# Fitting a nanobody to a response regulator

The target is a response regulator transcription factor from Gulosibacter: MARIDVVIADQHHLVRAGFSLILQSLDGVNVAEADSVDGAVELVAKHRPRLVLISVKLGERSGFELTRRIRQLGEPQPRILIMVGSRDGDVAELVTRSGADGTVAKYATPEEIVASVRGAVAA

The starting binder is a nanobody of 117 residues: DVQLVESGGGVVQPGGSLRLSCVASGYIDGNMLMGWYRQAPGKEREKVAHIFDEDFTFYADSAKGRFTISRDESKNTVYLQMNSLRPEDTAAYYCRALDLITDDSYWGQGTLVTVSS

In silico complex, binder last:
Amino acid sequence: MARIDVVIADQHHLVRAGFSLILQSLDGVNVAEADSVDGAVELVAKHRPRLVLISVKLGERSGFELTRRIRQLGEPQPRILIMVGSRDGDVAELVTRSGADGTVAKYATPEEIVASVRGAVAA
Amino acid sequence: DVQLVESGGGVVQPGGSLRLSCVASGYIDGNMLMGWYRQAPGKEREKVAHIFDEDFTFYADSAKGRFTISRDESKNTVYLQMNSLRPEDTAAYYCRALDLITDDSYWGQGTLVTVSS
């Protein structure tokens, strides 16, 4: 693995598959998927991806808990985007307080998803 | 649809305490950001506290150290424990639920808190 590694943490297979399909269309992007907080932490610790996409919920546990746990792993740190549908300013504040770097629309167009990934990785 | 009903407001002396409750009907799933807002006469509505879960809460500077937000999912209820109340805490307090996925937002009708010396 010499290029961008992305971890997608969402409990819904179709959401993960949709994001994975779009991201894998980018040359050399390797994507791993997790459906739980613990599984996602293991993948991030092992692979040290440049980007993690996190749903607000992962079963009974919180995507914000996952964000906190990733930030506790030390360097190198990934960019973290929370997958949300809301554009309300209170959501932006929650995301900032959780230690994430921003949001991505959960049902965004392929172009929007690619743009978000490229922006997060380039930074 | 979600309906929110606040209770627990009243008149209290400075230094006193009140506990506000917000009961949700129509059940709020795990995607809801819950919050308390307040609006004093002649002022804009302002954020007081938000909770998504026990791993993430937010307090406005005016509430830190005095107010505690909590959530009991088994009762579909959000609480605001207000301690060391001051006259400037006098306001109508509103509960809000915001769905982080759909962007749907629901407001309660408010409960009045009066802190008078």
């Amino acid at each position: 693995m010499a290029r961008i590694d992305v971890v997608i943490a969402d409990q819904h297979h179709l959401v993960r598959a949709g994001f994975s399909l779009i991201l894998q269309s980018l040359d050399g992007v390797n994507v791993a998927e997790a459906d739980s907080v613990d599984g996602a932490v293991e993948l991030v610790a092992k692979h040290r991806p440049r980007l993690v996409l996190i749903s607000v919920k992962l079963g009974e546990r919180s995507g914000f808990e996952l964000t906190r746990r990733i930030r506790q792993l030390g360097e190198p740190q990934p960019r973290i985007l929370i997958m949300v549908g809301s554009r309300d300013g209170d959501v932006a504040e929650l995301v900032t307080r959780s230690g994430a770097d921003g949001t991505v629309a959960k049902y965004a167009t392929p172009e929007e998803i690619v743009a978000s990934v490229r922006g997060a990785v380039a930074a | 649809d979600v309906q929110l009903v606040e209770s627990g407001g009243g008149v209290v002396q400075p230094g006193g305490s009140l506990r506000l409750s917000c009961v949700a009907s129509g059940y709020i799933d795990g995607n809801m950001l819950m919050g308390w807002y307040r609006q004093a006469p002649g002022k804009e509505r302002e954020k007081v506290a938000h909770i998504f879960d026990e791993d993430f809460t937010f307090y406005a500077d005016s509430a830190k150290g005095r107010f505690t937000i909590s959530r009991d999912e088994s009762k579909n209820t959000v609480y605001l424990q207000m301690n060391s109340l001051r006259p400037e805490d006098t306001a109508a307090y509103y509960c809000r639920a915001l769905d982080l996925i759909t962007d749907d937002s629901y407001w309660g009708q408010g409960t009045l808190v009066t802190v008078s010396s």

The target site has a hydrophobic patch formed by V56, F64, V91 and L94. Around it lie a loop carrying G85 and S86, the acidic D88, D90 and E93, and the basic R68 and R97. The nanobody meets this surface mainly with its CDR2 and CDR3 loops and nearby framework.

All structures and binding changes here come from computation, not measurement. Numbering is sequential along each chain and follows no antibody scheme.

## 1. F52L and F58V

In CDR2, F52 rests on target V56, K57, F64 and L94, and F58 on target E93 and R97. Is a variant with F52L and F58V predicted to bind more tightly than the starting design?

Result: No, predicted binding is far weaker. No reliable structure emerges. Shrinking two aromatic side chains may remove too much packing, but the swaps cannot be judged separately.

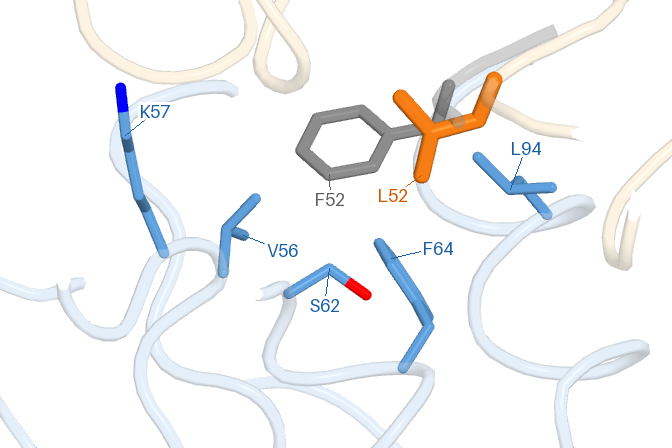
F52L is shown with the old side chain gray, the new one orange, and target V56, K57, F64 and L94 blue. Only one of the repeated predictions is pictured each time, with dashes for its possible hydrogen bonds; the description keeps to bonds found in a majority of the models.

## 2. N31I

N31 in CDR1 only grazes target V56 and K57. Does the hydrophobic swap N31I make a stronger or weaker predicted binder than the starting design?

Result: Weaker, by the prediction. The variant cannot be placed with confidence, and the faint original contacts do not explain the loss.

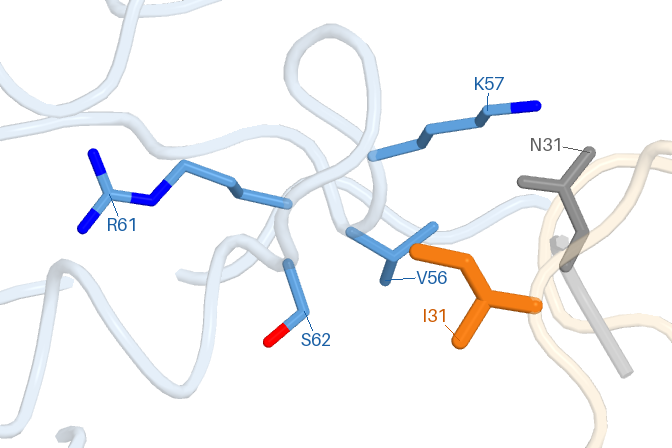
N31I is shown near target V56, K57, R61 and S62.

## 3. L100F

L100 in CDR3 nestles against target V56, F64 and V91, while its backbone hydrogen-bonds to those of target G85 and S86. Is L100F better, worse or a tie?

Result: Worse in predicted binding, with no dependable view of the new contacts. A rigid ring may fit this spot less well than a branched leucine.

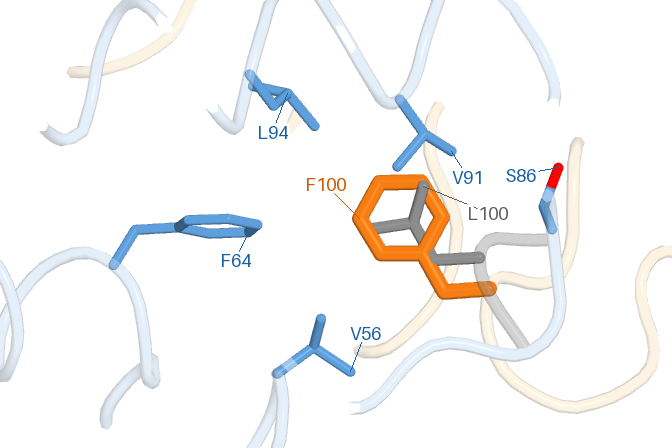
L100F is shown among target V56, F64, S86, V91 and L94.

## 4. D55N and L100Y

D55 in CDR2 forms a salt bridge with target R68 but also lies against the like-charged E65. Binder L100 sits on the hydrophobic patch. Would D55N with L100Y be expected to disrupt binding?

Result: Yes, predicted binding is severely disrupted, and the binder's placement is uncertain. Losing the salt bridge, crowding the patch or both could be responsible.

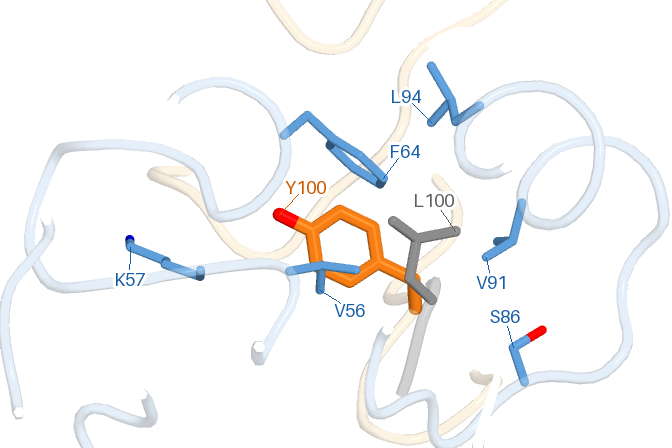
L100Y is shown with target V56, F64, S86, V91 and L94.

## 5. D99N

D99 in CDR3 makes only glancing contact with target S86. Does D99N, which removes its charge, tighten predicted binding relative to the starting design?

Result: Yes, it is predicted to bind more tightly, and D99N is carried forward. N99 still only brushes S86, but other contacts shift. Binder H50 gains target L94, binder L98 gains target V91, and binder D103 hydrogen-bonds to the backbone of target R87. Binder F56 and F58 lose target R97 and E93, respectively. A less negative CDR3 may sit more easily beside the site's acidic edge.

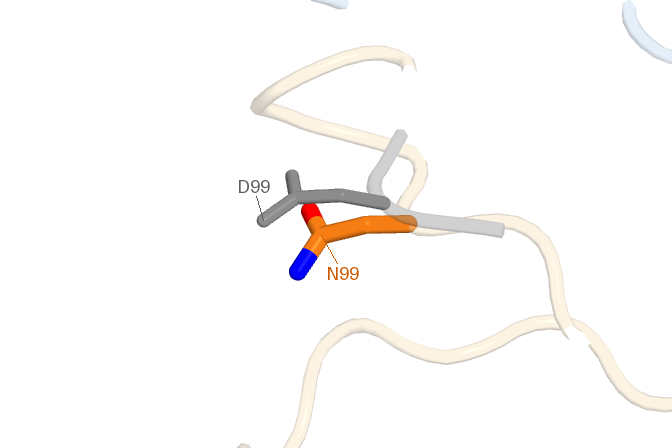
D99N is shown with no target residue close enough to draw.

## 6. D29S and L98F

D29 in CDR1 has no lasting target contact, while L98 in CDR3 touches target D88 and V91. With D29S and L98F, is predicted binding stronger or weaker than in the best design so far?

Result: Stronger, as modelled, and both swaps are kept. S29 stays off the target, while F98 adds target D90 to the leucine's contacts. Binder T102 takes over from L100 in the backbone bond to target S86, and binder D103 loses its hydrogen bond there. Broader packing by the ring is a plausible cause, though removing another negative charge may also help.

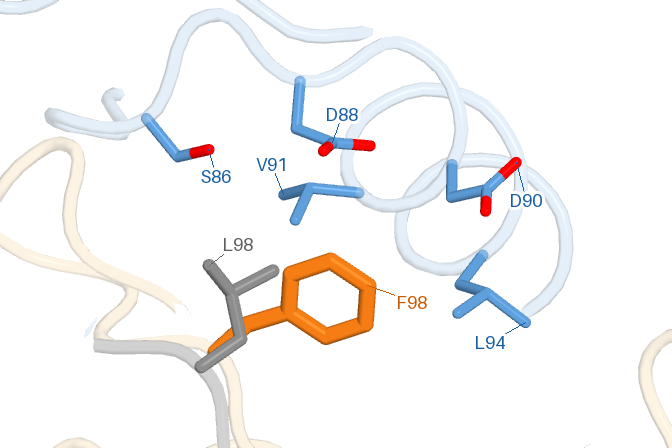
L98F is shown beside target S86, D88, D90, V91 and L94.

## 7. D53N

D53 in CDR2 hydrogen-bonds to target S62. D53N keeps its approximate shape and removes the charge. Would you call it better, worse or a tie?

Result: Far worse in predicted binding, and no trustworthy arrangement is found. The serine hydroxyl may need a carboxylate, which generally accepts hydrogen bonds more strongly than an amide. Removing negative charge is therefore no universal remedy here.

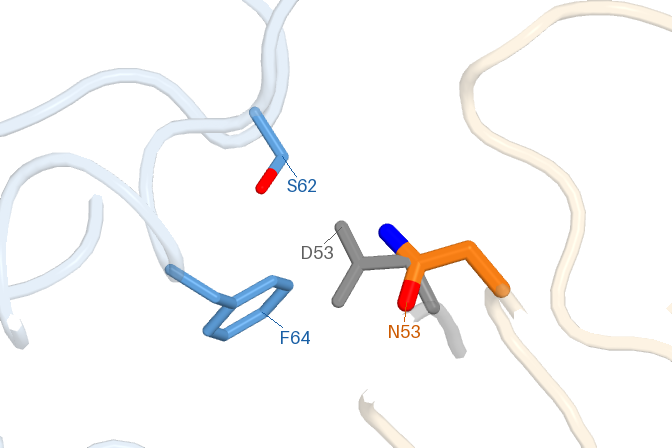
D53N is shown next to target S62 and F64.

## 8. F58T

F58 in CDR2 now lies against target L94 and R97. Would F58T disrupt predicted binding?

Result: Yes, predicted binding falls sharply. T58 touches target E93 and R97 but leaves L94. Framework K47 also loses target L94, along with its salt bridge to target D90. New contacts, including a hydrogen bond from the backbone of binder T57 to target R97, do not compensate. Threonine's polar hydroxyl may be a poor neighbour for the target's leucine.

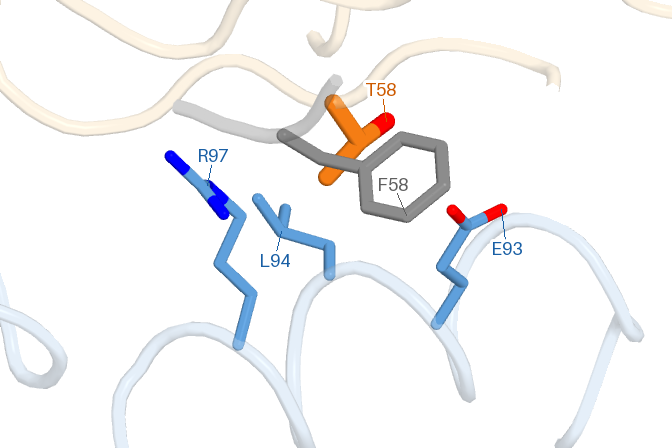
F58T is shown with target E93, L94 and R97.

## 9. H50I and F56K

In CDR2, H50 touches target L94, and F56 sits among target F64, L94, V95 and S98. Are H50I and F56K together expected to tighten binding?

Result: No, computed binding is much weaker, and the new contacts are uncertain. Putting a charged lysine among hydrophobic residues is probably costly, although H50I may contribute.

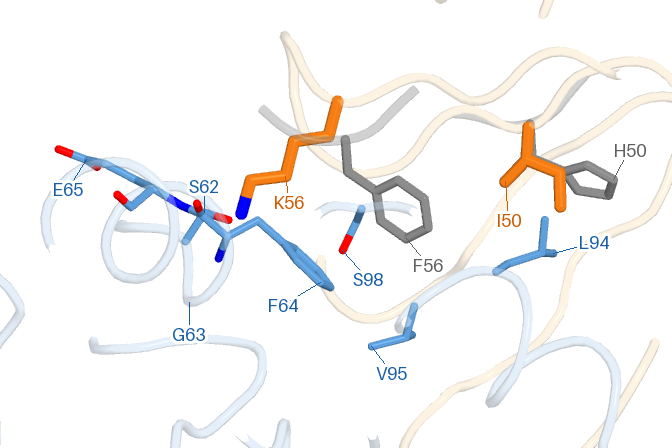
F56K and H50I are laid onto the earlier design's pose, near target F64, E65, L94, V95 and S98.

## 10. L100Y

Binder L100 still contacts target V56, F64 and V91, with a backbone hydrogen bond to target G85. Does L100Y alone give a stronger or weaker predicted binder?

Result: Much weaker, the prediction says, with no settled placement. Tyrosine is thus unfavourable here even without D55N. As with phenylalanine, the ring may be too bulky.

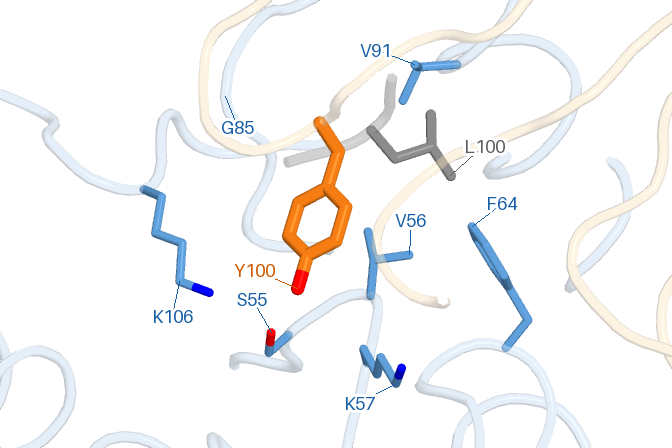
L100Y is shown among target V56, K57, F64, G85 and V91.

## 11. D55N and D103S

Binder D55 touches target F64 and E65 and pairs with R68. D103 in CDR3 lies along target S86 and R87, hydrogen-bonding to the latter's backbone. Is D55N with D103S better, worse or a tie?

Result: Far worse in computed binding. The complex is too uncertain to read. Each swap removes a carboxylate that makes a polar contact, so either or both could explain the drop.

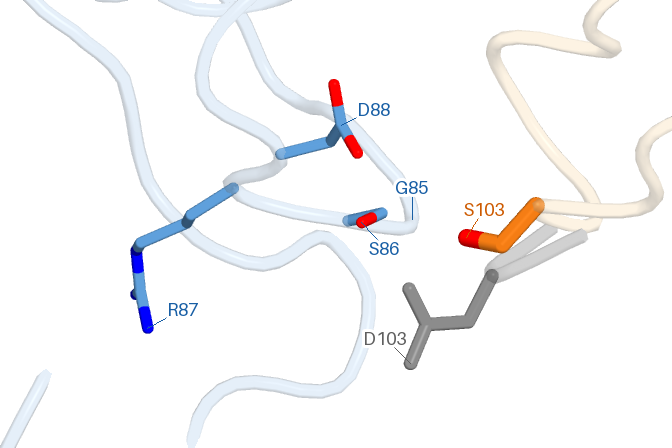
D103S is shown beside target G85, S86, R87 and D88.

## 12. F56W and F58R

Binder F56 covers target F64, L94, V95 and S98, and binder F58 meets target L94 and R97. Would F56W with F58R disrupt modelled binding?

Result: Yes, modelled binding suffers badly, and no clear binding geometry emerges. Tryptophan may overfill its space, and arginine may repel target R97, but this trial isolates neither effect.

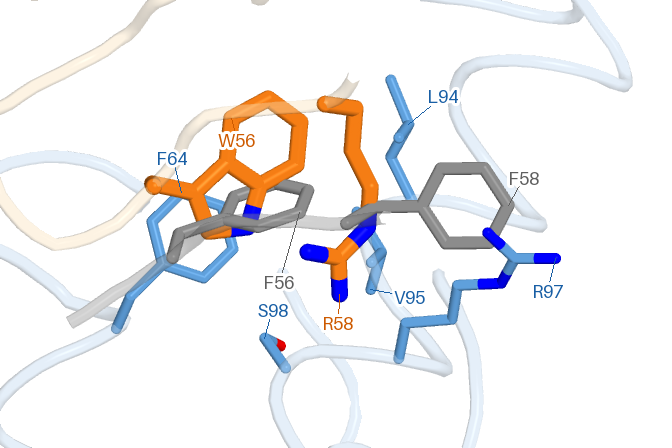
F56W and F58R are shown with target F64, L94, V95, R97 and S98.

## 13. F56S

F56S replaces the CDR2 ring lying on target F64, L94, V95 and S98 with a small polar group. Is the variant predicted to bind more tightly than the best design so far?

Result: No, predicted binding is far weaker. S56 hydrogen-bonds to target R68 but gives up the ring's packing. Binder L33 and K47 both lose target L94, and K47 loses its salt bridge to target E93. The new hydrogen bond apparently cannot repay the loss of buried hydrophobic surface.

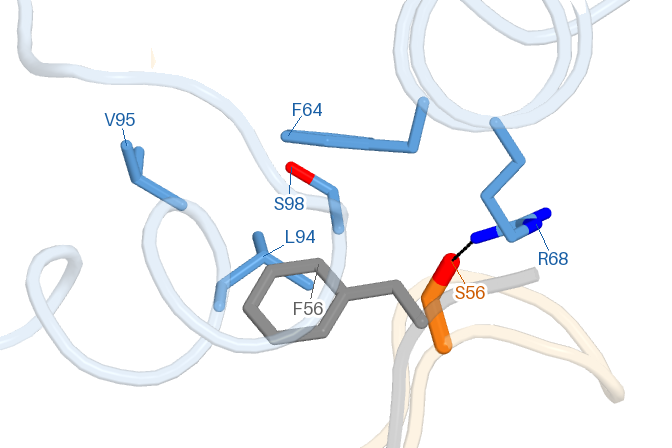
F56S is shown near target F64, R68, L94, V95 and S98.

## 14. G30F and F56V

G30 in CDR1 scarcely reaches target K57, while binder F56 rests on the hydrophobic patch. Do G30F and F56V make predicted binding stronger or weaker?

Result: Much weaker, as computed, with no reliable contacts to inspect. Valine is hydrophobic but may be too short to replace the ring. Adding bulk at the glycine could also disturb CDR1.

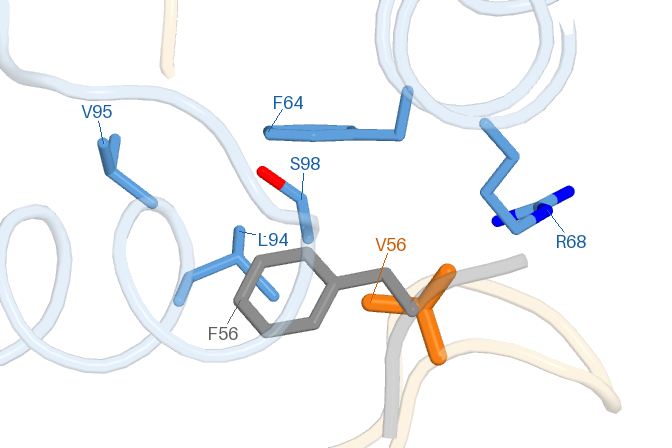
F56V is shown with target F64, R68, L94, V95 and S98.

## 15. N31S and F58V

N31 in CDR1 skims target K57, and F58 in CDR2 leans on target L94 and R97. Is N31S with F58V better, worse or a tie?

Result: Better in predicted binding, and both swaps are carried forward. S31 remains marginal. V58 keeps target L94 and R97 and adds S98. The backbone of binder Y59 now hydrogen-bonds to target R97, and binder D55 gains packing against target R68.

Valine resembles threonine in shape but lacks the hydroxyl, so comparison with trial 8 suggests that position 58 needs hydrophobicity more than size. N31S may share the credit, however. The result also casts suspicion on F52L in trial 1.

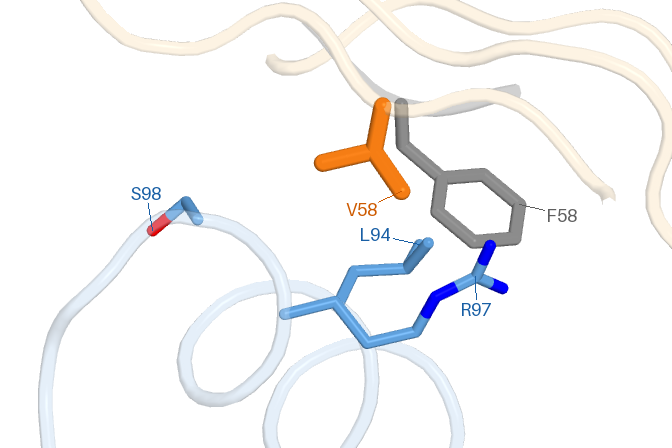
F58V is shown against target L94, R97 and S98.

## 16. L100F

In the best design so far, L100 retains target V56, F64 and V91 and its backbone bond to target G85. Would L100F disrupt predicted binding in this setting?

Result: Yes, predicted binding is greatly weakened, and the variant finds no convincing position. The swaps accumulated elsewhere do not seem to make room for a ring.

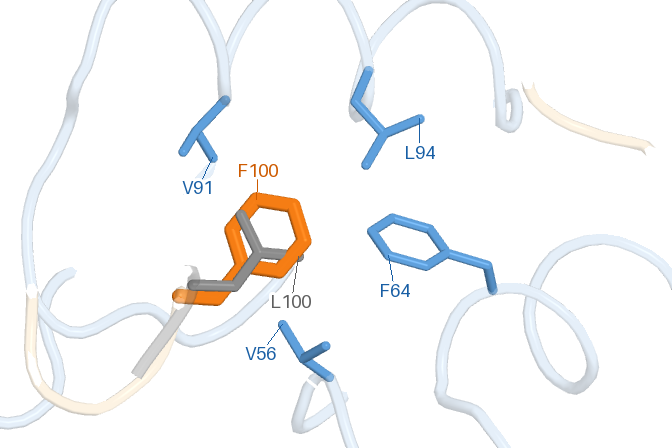
L100F is shown among target V56, F64, V91 and L94.

## 17. F52Y and D55R

Binder F52 contacts target V56 and F64. Binder D55 lies against target F64, E65 and R68, forming a salt bridge with the last. Are F52Y and D55R expected to tighten binding?

Result: No, computed binding is far weaker, and the structure is uncertain. Arginine could turn attraction to target R68 into repulsion, while tyrosine brings a hydroxyl to a hydrophobic surface. Either could account for the loss.

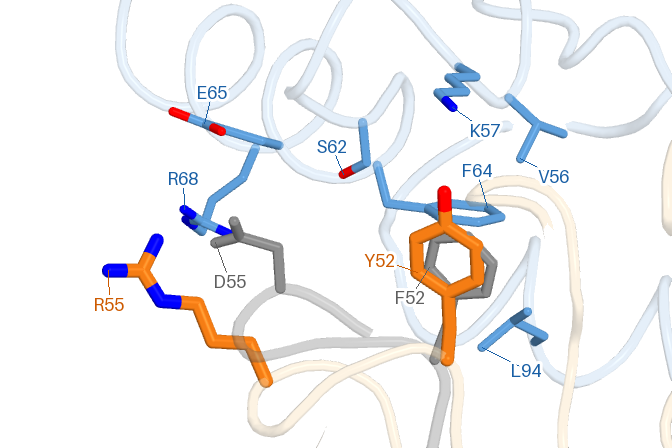
F52Y and D55R are shown with target V56, S62, F64, E65 and R68.

## What this target wants

The best design overall comes from trial 15. It carries D29S, N31S, F58V, L98F and D99N, has a confidently modelled interface, and is predicted to bind far better than the starting design.

Its sequence is: DVQLVESGGGVVQPGGSLRLSCVASGYISGSMLMGWYRQAPGKEREKVAHIFDEDFTVYADSAKGRFTISRDESKNTVYLQMNSLRPEDTAAYYCRAFNLITDDSYWGQGTLVTVSS

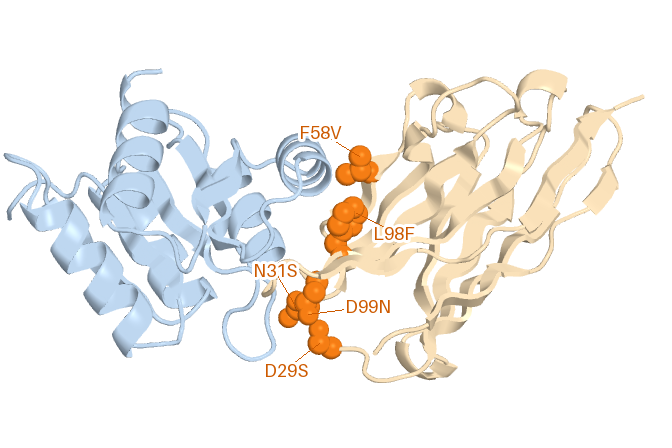
The whole final complex is shown with the target pale blue, the binder pale orange, and side chains that differ from the start as orange spheres.

The predictions favour closely fitted hydrophobic side chains over the target's central patch. On the binder, that means leucine at 100, phenylalanine at 56 and, on evidence from paired swaps, phenylalanine at 52 and 98. Position 58 appears to need a nonpolar side chain, and valine is large enough.

Around this core, they favour matched polar partners. Binder D53 bonds to target S62, binder D55 pairs with target R68, and binder L100, T102 and D103 hold the target backbone from G85 to R87. Binder Y37, K47 and R96 engage the target's acidic edge, although no trial varies them. Neutral polar residues suit binder positions 29, 31 and 99, which make little or no contact, but only D99N is favoured in isolation.

The predictions argue against phenylalanine or tyrosine at binder position 100, serine at 56, threonine at 58, isoleucine at 31 and asparagine at 53. Every paired swap that replaces binder H50, F52, D55, F56 or D103 also fares badly, so the cautious choice is to keep those residues.